Interviewer: What is the target, and where does the binder sit?

Designer: It is a MarR family transcriptional regulator from Corallococcus. The site centres on two helical stretches and the loop between them, a surface of small and nonpolar residues bordered by charged ones.

Interviewer: The target sequence is: MAVSKSMVGLTAGLLVGGHKAARLLEVELEATGLSAGEAVLLSVLAAGPMTMTGVMSALHIGASTATSLVSRLEKHGYVRRSRNPEDGRSLLVAITGSGEVQCKAAEAAFTRLDAKLAEAGRDAVRGHHALMKRLNDLS

The starting minibinder, 68 residues long, is: MDEKEARKIADFLYKLIKSAPIEHRRRVLRNVDRIGLIKFGFNLKEDKVFRKYYYLIEKKIAEEEAEQ

Co-folded model of the target and the binder:
């Protein structure tokens, strides 16, 4: 069976597919000026404030990436960092009012791209969810 | 999802919620579907097994608010 070729391609395909999805999302995001990573982070922070560790965990990213994304969003006024009143040793990252407006635009961009991706059909969407579930199990 | 998976996700979410100041914890809980779609790839509130844990987290947060 060509299982070895198709199975070897799953991981690399997910990695390259992520880059392709990011580039496509950035076309949809053009009016906002947000990168794909910034848009995803805003969407997570719209749930409520969280620590930098929480950001890293929610997005499955490293500290340097999280810091870079937060710093760029803070520079534009879309998020702010503050001391955590529950634990002064940690920082909270919270979305601002202008960040929430940008988040709605970002979510509209997600919706447009998701609609285009879903044109691959219901079996493709189900397959994506099955792989995500398997990745979650292994993580 | 199965029970083991639901408990693992619930533990993660509870820790995330607790890291927020107490006045924000209900907001984070209400919006777990956002986090579920992004981190786990599906809507957590629509999962029957996970829904039990959602209400357990809600109850625990309410108890913690009453203790303040």
């Amino acid at each position: 069976m060509a299982v070895s070729k198709s199975m070897v391609g799953l991981t690399a395909g997910l990695l390259v597919g992520g880059h392709k999805a990011a580039r496509l999302l950035e076309v949809e995001l053009e009016a906002t000026g947000l990168s794909a990573g910034e848009a995803v982070l805003l969407s997570v922070l719209a749930a409520g404030p969280m620590t930098m560790t929480g950001v890293m965990s929610a997005l499955h990213i490293g500290a340097s990436t999280a810091t870079s994304l937060v710093s760029r969003l803070e520079k534009h006024g879309y998020v702010r960092r503050s001391r955590n009143p529950e634990d002064g040793r940690s920082l909270l990252v919270a979305i601002t009012g202008s960040g929430e407006v940008q988040c709605k635009a970002a979510e509209a961009a997600f919706t447009r791209l998701d609609a285009k991706l879903a044109e691959a059909g219901r079996d493709a969407v189900r397959g994506h969810h099955a792989l995500m579930k398997r990745l979650n199990d292994l993580s | 999802m199965d029970e083991k998976e639901a408990r693992k996700i619930a533990d993660f979410l509870y820790k995330l919620i607790k890291s927020a100041p107490i006045e924000h914890r209900r907001r984070v809980l209400r919006n777990v579907d956002r986090i579920g779609l992004i981190k786990f790839g599906f809507n957590l509130k629509e999962d029957k097994v996970f829904r039990k844990y959602y209400y357990l987290i809600e109850k625990k947060i309410a108890e913690e608010e009453a203790e303040q």

How do they meet?

Designer: The binder's second helix makes most of the contacts, with Arg27 and Arg34 forming salt bridges to target Glu100 and Glu107. Its first helix lays Phe12 and Leu16 against target Ser57, Met50 and Gly54. Every structure and outcome here is a computed prediction, not a laboratory measurement. Each round starts from the parent, the best design so far.

Interviewer: What comes of the first round, I38P/Y53F?

Designer: Computed binding goes down sharply, and the binder has no reliable placement. Its Ile38 rests on target Ser43 and Val44 in the parent, while Tyr53, in the third helix, has no steady contact. Proline probably disrupts the second helix, though the two replacements aren't separated.

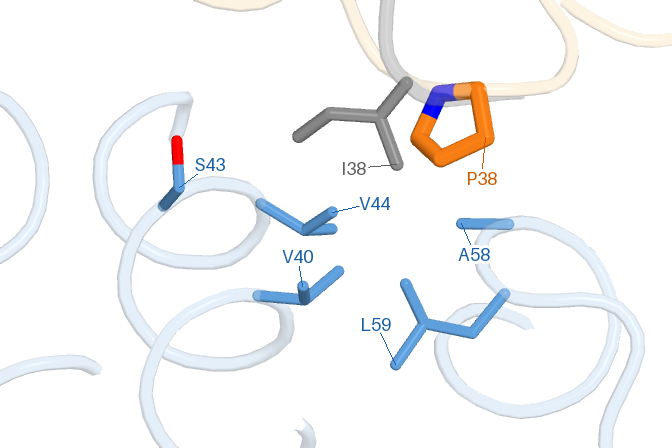
I38P overlaid on the parent's pose near target Ser43 and Val44, with the old side chain gray, the new one orange and target residues blue. Dashes in these pictures mark polar contacts in a single prediction; the text goes by what most predictions agree on, which may be fewer bonds.

Interviewer: And A20V?

Designer: The modelled interaction gets stronger, and this becomes the parent. Binder Ala20, in a loop, only grazes target Pro49 and Glu86, whereas valine reaches Met50 and Leu92, plausibly filling a nonpolar gap. Binder Pro21 also gains contact with target Glu86, and binder Ile35 with Met50.

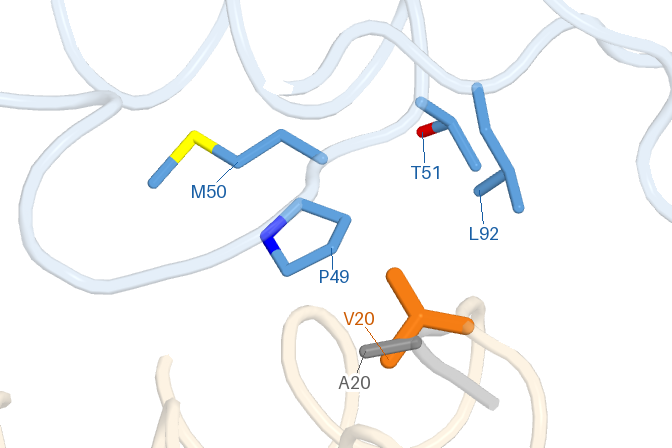
A20V beside target Pro49, Met50 and Leu92.

Interviewer: What about K8H/V28E?

Designer: It is far inferior by the score, with no dependable pose. Binder Lys8 only brushes the target's C-terminal end, but Val28 lies against target Gly48. A carboxylate there may lose surrounding water without finding a partner.

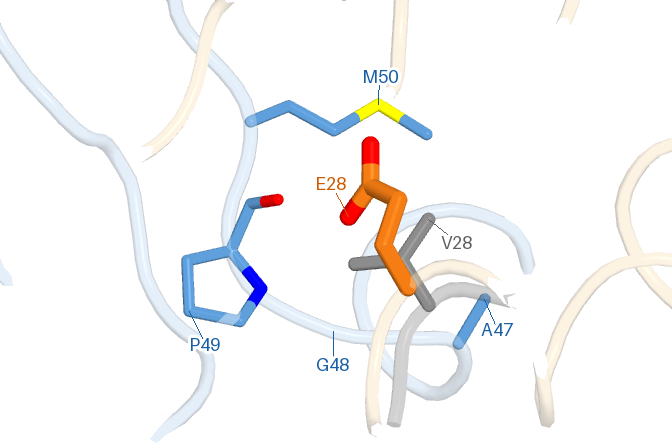
V28E on the parent's pose, near target Gly48 and Pro49.

Interviewer: How does S19Q/H24M/I38H fare?

Designer: Computed binding drops steeply, and the placement becomes uncertain. The replacements touch three contacts at once: binder Ser19's backbone hydrogen bond to target Asn84, His24's contact with target Pro49, and Ile38's with target Ser43 and Val44. None can be blamed alone.

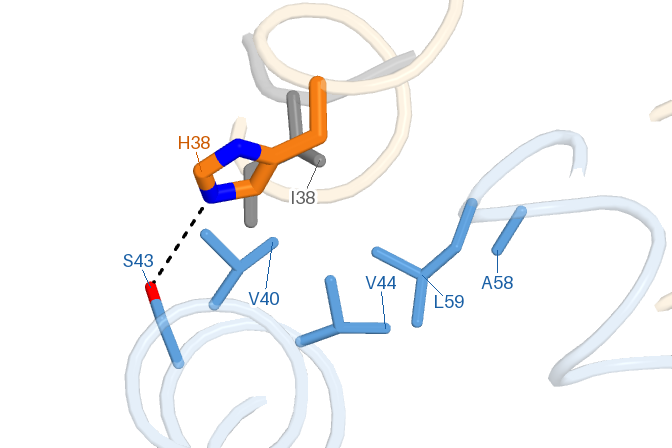
I38H among target Val40, Ser43 and Val44.

Interviewer: And V28K/I38P?

Designer: The modelled interaction gets much weaker, leaving no trustworthy pose. Lysine brings a charge to where binder Val28 meets target Gly48, and proline again removes a backbone hydrogen bond donor from the second helix. Either could be responsible.

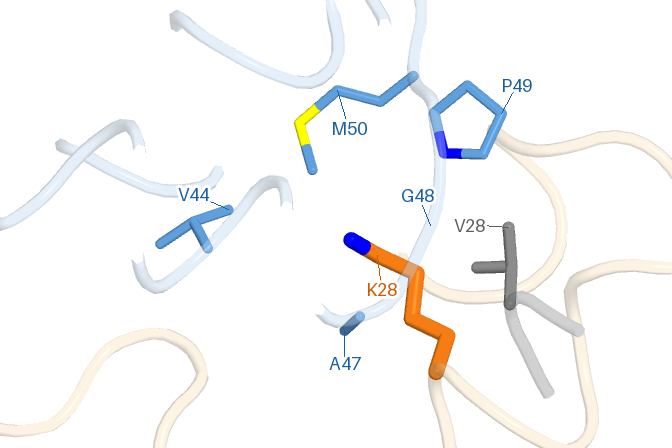
V28K near target Ala47, Gly48 and Met50.

Interviewer: What does F12D/K39S/F40R do?

Designer: It is far inferior by the score, and its position is unresolved. In the parent, binder Phe12 and Lys39 both lean on target Ser57, the lysine also hydrogen bonding to its backbone, while Phe40 meets target Asn136. Trading two rings for charges and shortening the lysine probably strips away useful packing.

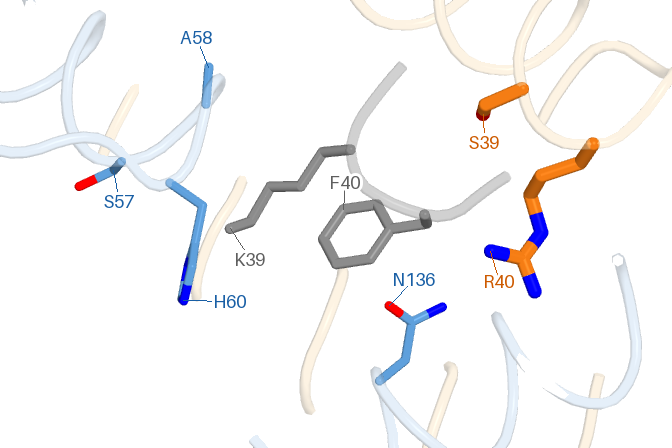
K39S/F40R on the parent's pose, near target Ser57, Ala58 and Asn136.

Interviewer: And L16F/V20N/R25K?

Designer: Computed binding goes far down, with no convincing pose. Binder Leu16 sits against target Gly54, where a ring may crowd. Asparagine makes Val20's contact with target Met50 and Leu92 polar, and lysine keeps the charge but shortens the reach of Arg25, which pairs with target Glu86. Their shares are unknown.

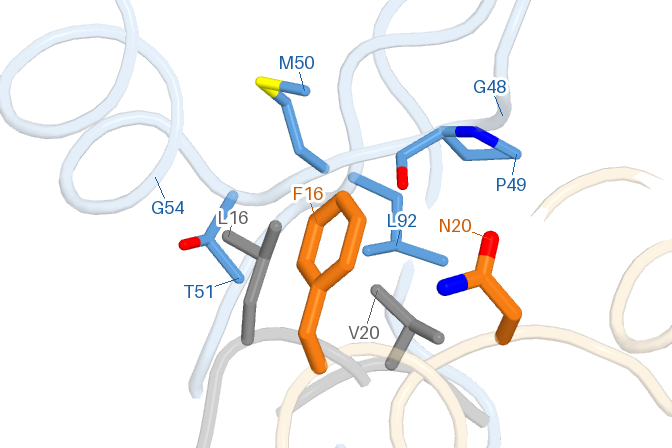
V20N and L16F near target Met50, Gly54 and Leu92.

Interviewer: What happens with R27Y/R34I/K39L?

Designer: The modelled interaction weakens greatly, and no arrangement is predicted with confidence. Three positive charges leave the binder's second helix. The new side chains cannot form salt bridges to target Glu100 and Glu107, nor can leucine's hydrogen bond to Ser57, which likely explains the loss.

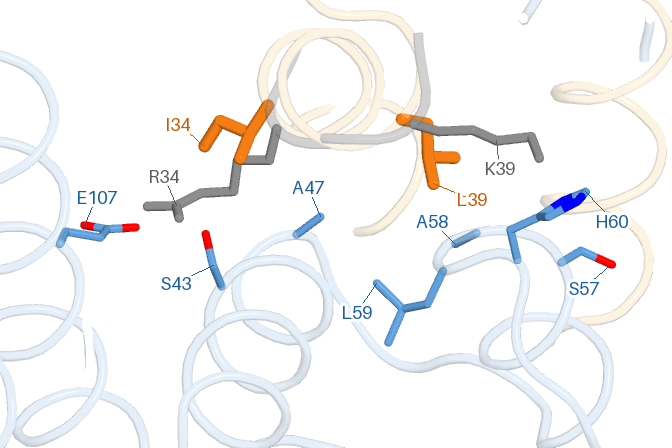
R34I/K39L on the parent's pose, near target Ala47, Ser57 and Glu107.

Interviewer: And K39H by itself?

Designer: It is far inferior by the score. Binder Lys39 lies along target Ser57 and Ala58 and bonds to the Ser57 backbone, whereas histidine merely grazes target Met132. Binder Ile35 also loses target Met50, and Phe40 its backbone bond to target Asn136. Lysine's long, flexible reach seems to hold this end of the helix in place.

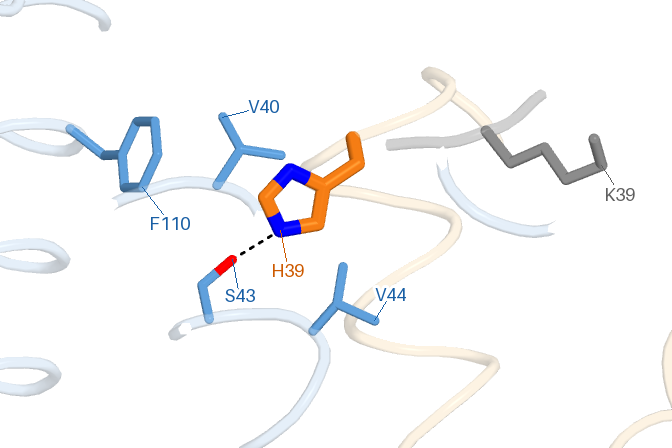
K39H with the old binder laid onto the new pose, near target Val40, Ser43, Val44 and Phe110.

Interviewer: How about R34W/I35L?

Designer: Computed binding falls a long way, without a settled pose. Tryptophan cannot keep binder Arg34's salt bridge to target Glu107, and leucine changes the branching where Ile35 fits against target Ala47 and Met50. Charge, shape or both may matter.

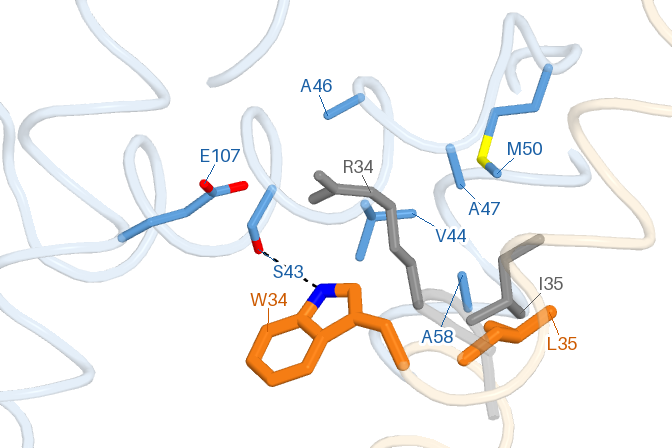
R34W/I35L near target Ala47, Met50 and Glu107.

Interviewer: And N31M?

Designer: The modelled interaction gets much weaker, and the binder cannot be placed reliably. Its Asn31 touches target Ala47 and hydrogen bonds to that residue's backbone. Methionine cannot donate that bond and may be too long for such a close approach.

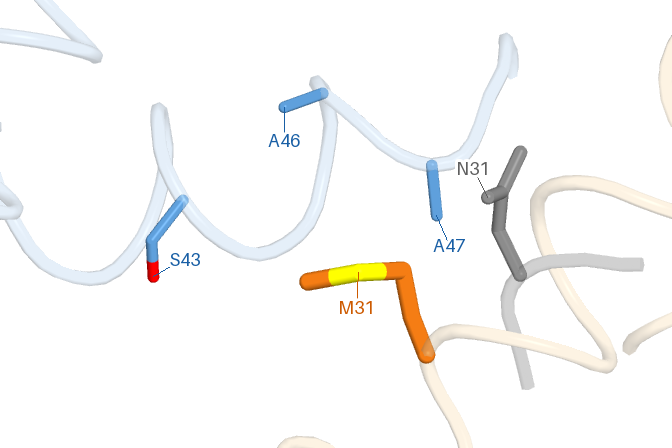
N31M beside target Ser43, Ala46 and Ala47.

Interviewer: What comes of D2E/I38V?

Designer: It is superior by the score, and both replacements carry forward. Binder Val38 touches target Val40 and Val44, where isoleucine touches Ser43 and Val44, and binder Arg27 gains contact with target Ala47. Position 2 has no steady contact either way, so a better nonpolar fit at 38 is plausible, though not isolated.

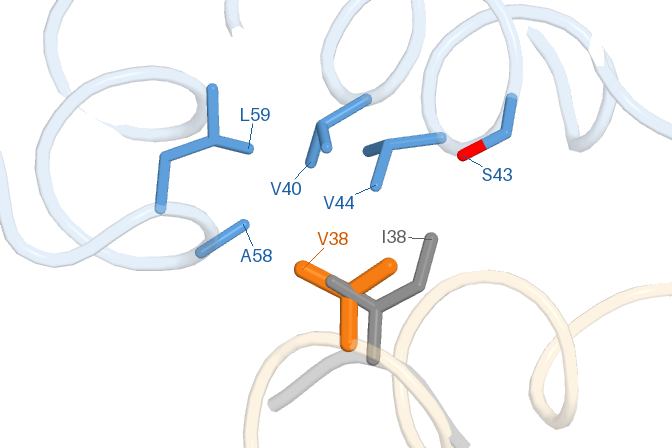
I38V among target Val40, Ser43 and Val44.

Interviewer: And R27N?

Designer: Computed binding goes down. Binder Arg27 lies across target Ala47 and Gly48, bonds to the Ala46 backbone and pairs with Glu100. Asparagine offers only a hydrogen bond to the Ala47 backbone, while binder Asn31 loses its own bond there. Arginine's length and charge both appear useful.

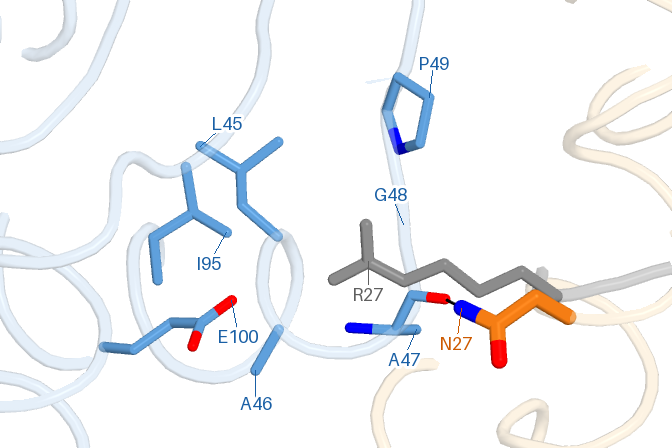
R27N near target Ala46, Ala47, Gly48 and Glu100.

Interviewer: What about F12Q/H24M/R25N?

Designer: It is far inferior by the score, with no credible placement. The binder gives up rings against target Ser57 and Pro49, along with the charge that pairs with Glu86. Methionine at 24 has now appeared in two losing variants, but never alone.

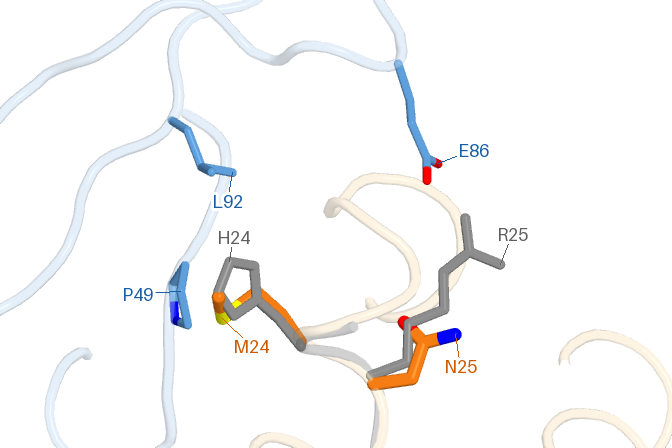
H24M/R25N on the parent's pose, near target Pro49, Glu86 and Leu92.

Interviewer: And F12I/N31D?

Designer: The modelled interaction weakens sharply, and the pose is uncertain. Isoleucine lacks the flat face that binder Phe12 offers target Ser57. Aspartate matches Asn31 in size, but its negative charge may be unwelcome beside the backbone carbonyl of target Ala47.

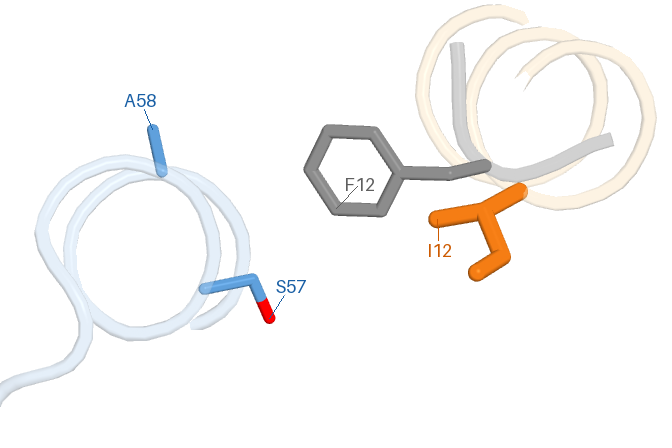
F12I on the parent's pose, beside target Ser57 and Ala58.

Interviewer: How does V20L/R34E turn out?

Designer: Computed binding drops heavily, with no clear docking position. Glutamate reverses binder Arg34's charge opposite target Glu107, probably turning attraction into repulsion. Whether leucine could fit where Val20 meets target Met50 and Leu92 stays open.

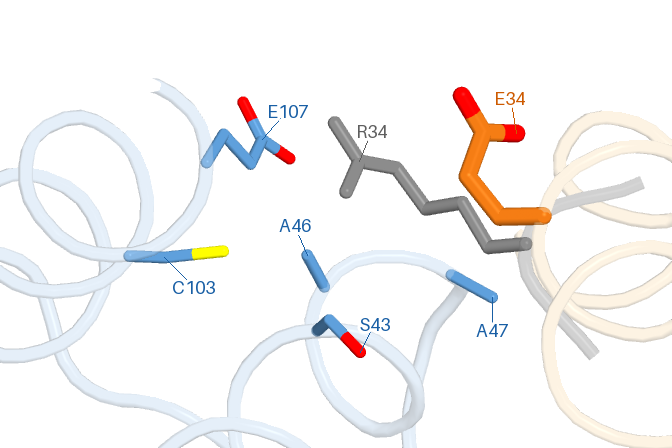
R34E on the parent's pose, near target Ala46, Ala47 and Glu107.

Interviewer: And R34M/L37V/F42L?

Designer: It is far inferior by the score and lacks a reliable pose. Methionine cannot keep binder Arg34's salt bridge to target Glu107, a recurring suspect. However, Leu37, which has no steady target contact, and the loop residue Phe42, which touches target Lys133, change too.

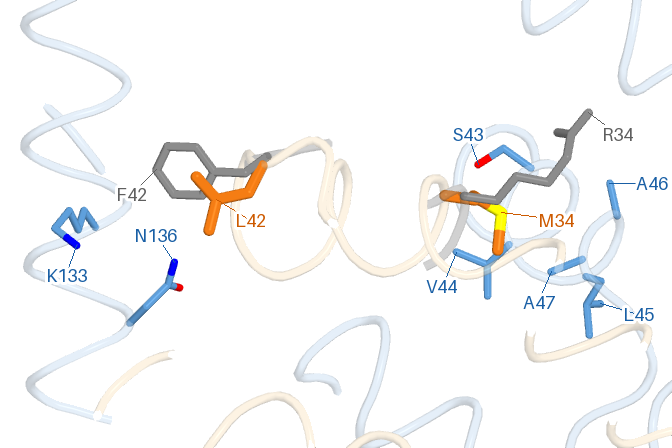
R34M/F42L on the parent's pose, near target Ala46, Ala47 and Lys133.

Interviewer: What does H24Y/V28I/F42L do?

Designer: Computed binding goes up, and all three enter the parent. Binder Tyr24 and Ile28 keep the contacts with target Pro49 and Gly48, perhaps covering that loop more fully, while Leu42 no longer reaches target Lys133. Binder Arg27 gains a hydrogen bond to the target's Ala47 backbone as Asn31 loses one, and binder Ile22 loses its backbone bond to target Glu86. No single replacement can take the credit.

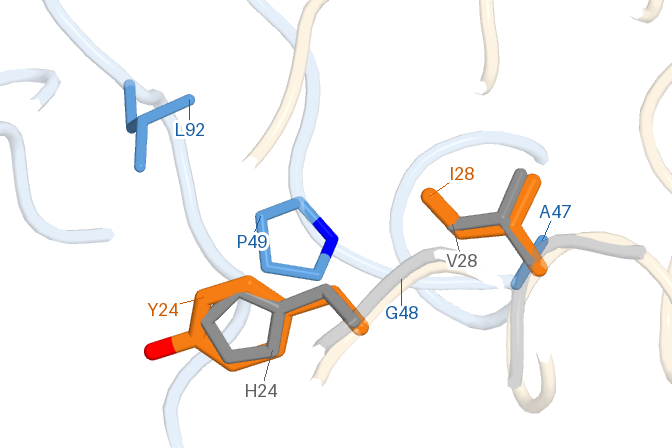
V28I and H24Y beside target Gly48 and Pro49.

Interviewer: And R34M/K39R/E46D?

Designer: The modelled interaction gets much weaker. Binder Met34 only touches target Ser43, losing arginine's hydrogen bond there, its contacts with Ala46 and Ala47, and the Glu107 salt bridge. Binder Arg39 still bonds to the target's Ser57 backbone but rests on His60 instead of Ser57 and Ala58. Binder position 46 has no steady contact either way, so the other two are likelier causes.

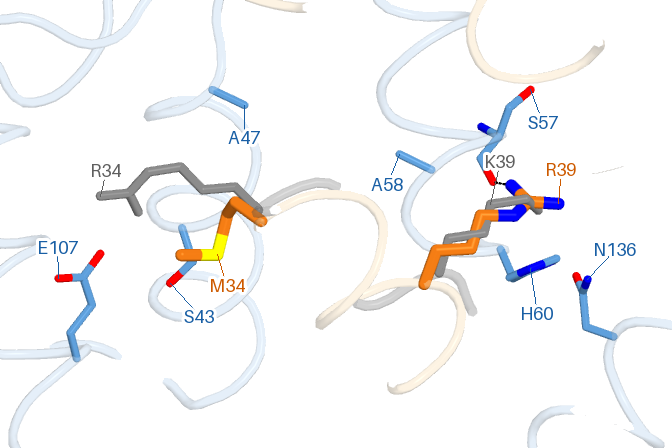
R34M/K39R near target Ser43, Ser57, His60 and Glu107.

Interviewer: Which design is best overall?

Designer: The one carrying D2E/A20V/H24Y/V28I/I38V/F42L, which is far superior to the start by the score and has a confidently predicted interface. Its sequence is: MEEKEARKIADFLYKLIKSVPIEYRRRILRNVDRIGLVKFGLNLKEDKVFRKYYYLIEKKIAEEEAEQ

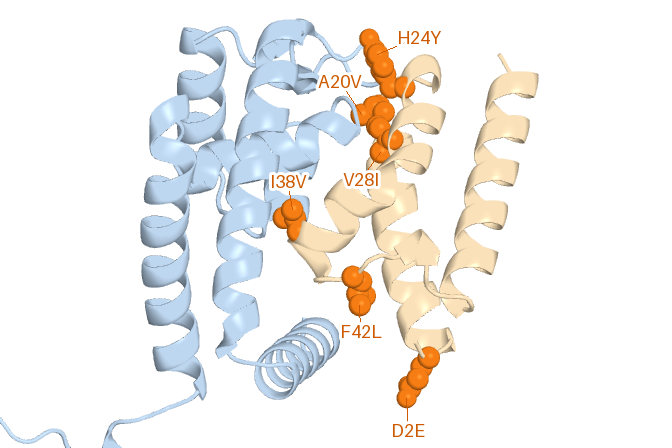
The whole final complex, with the target pale blue, the binder pale orange and side chains that differ from the start as orange spheres.

Interviewer: So what does this target want from a binder?

Designer: The predictions favor a helix with long, positive side chains that reach both backbone and acidic groups: binder Arg27 toward target Glu100, Arg34 toward target Glu107, and Lys39 toward the target's Ser57 backbone. Single replacements support Arg27 and Lys39, as well as the compact Asn31 against target Ala47. Every variant lacking Arg34 loses, though each has other changes.

Around these, they favor modest adjustments in packing: valine at binder position 20 against target Met50 and Leu92 and, on evidence from combined replacements, valine at 38 against target Val40 and Val44, with tyrosine at 24 and isoleucine at 28 over target Pro49 and Gly48. They disfavor shortening or neutralizing the three basic anchors, or putting methionine at 31. Less certainly, they disfavor proline in the second helix, charge at 28 or 31, and losing the ring of binder Phe12.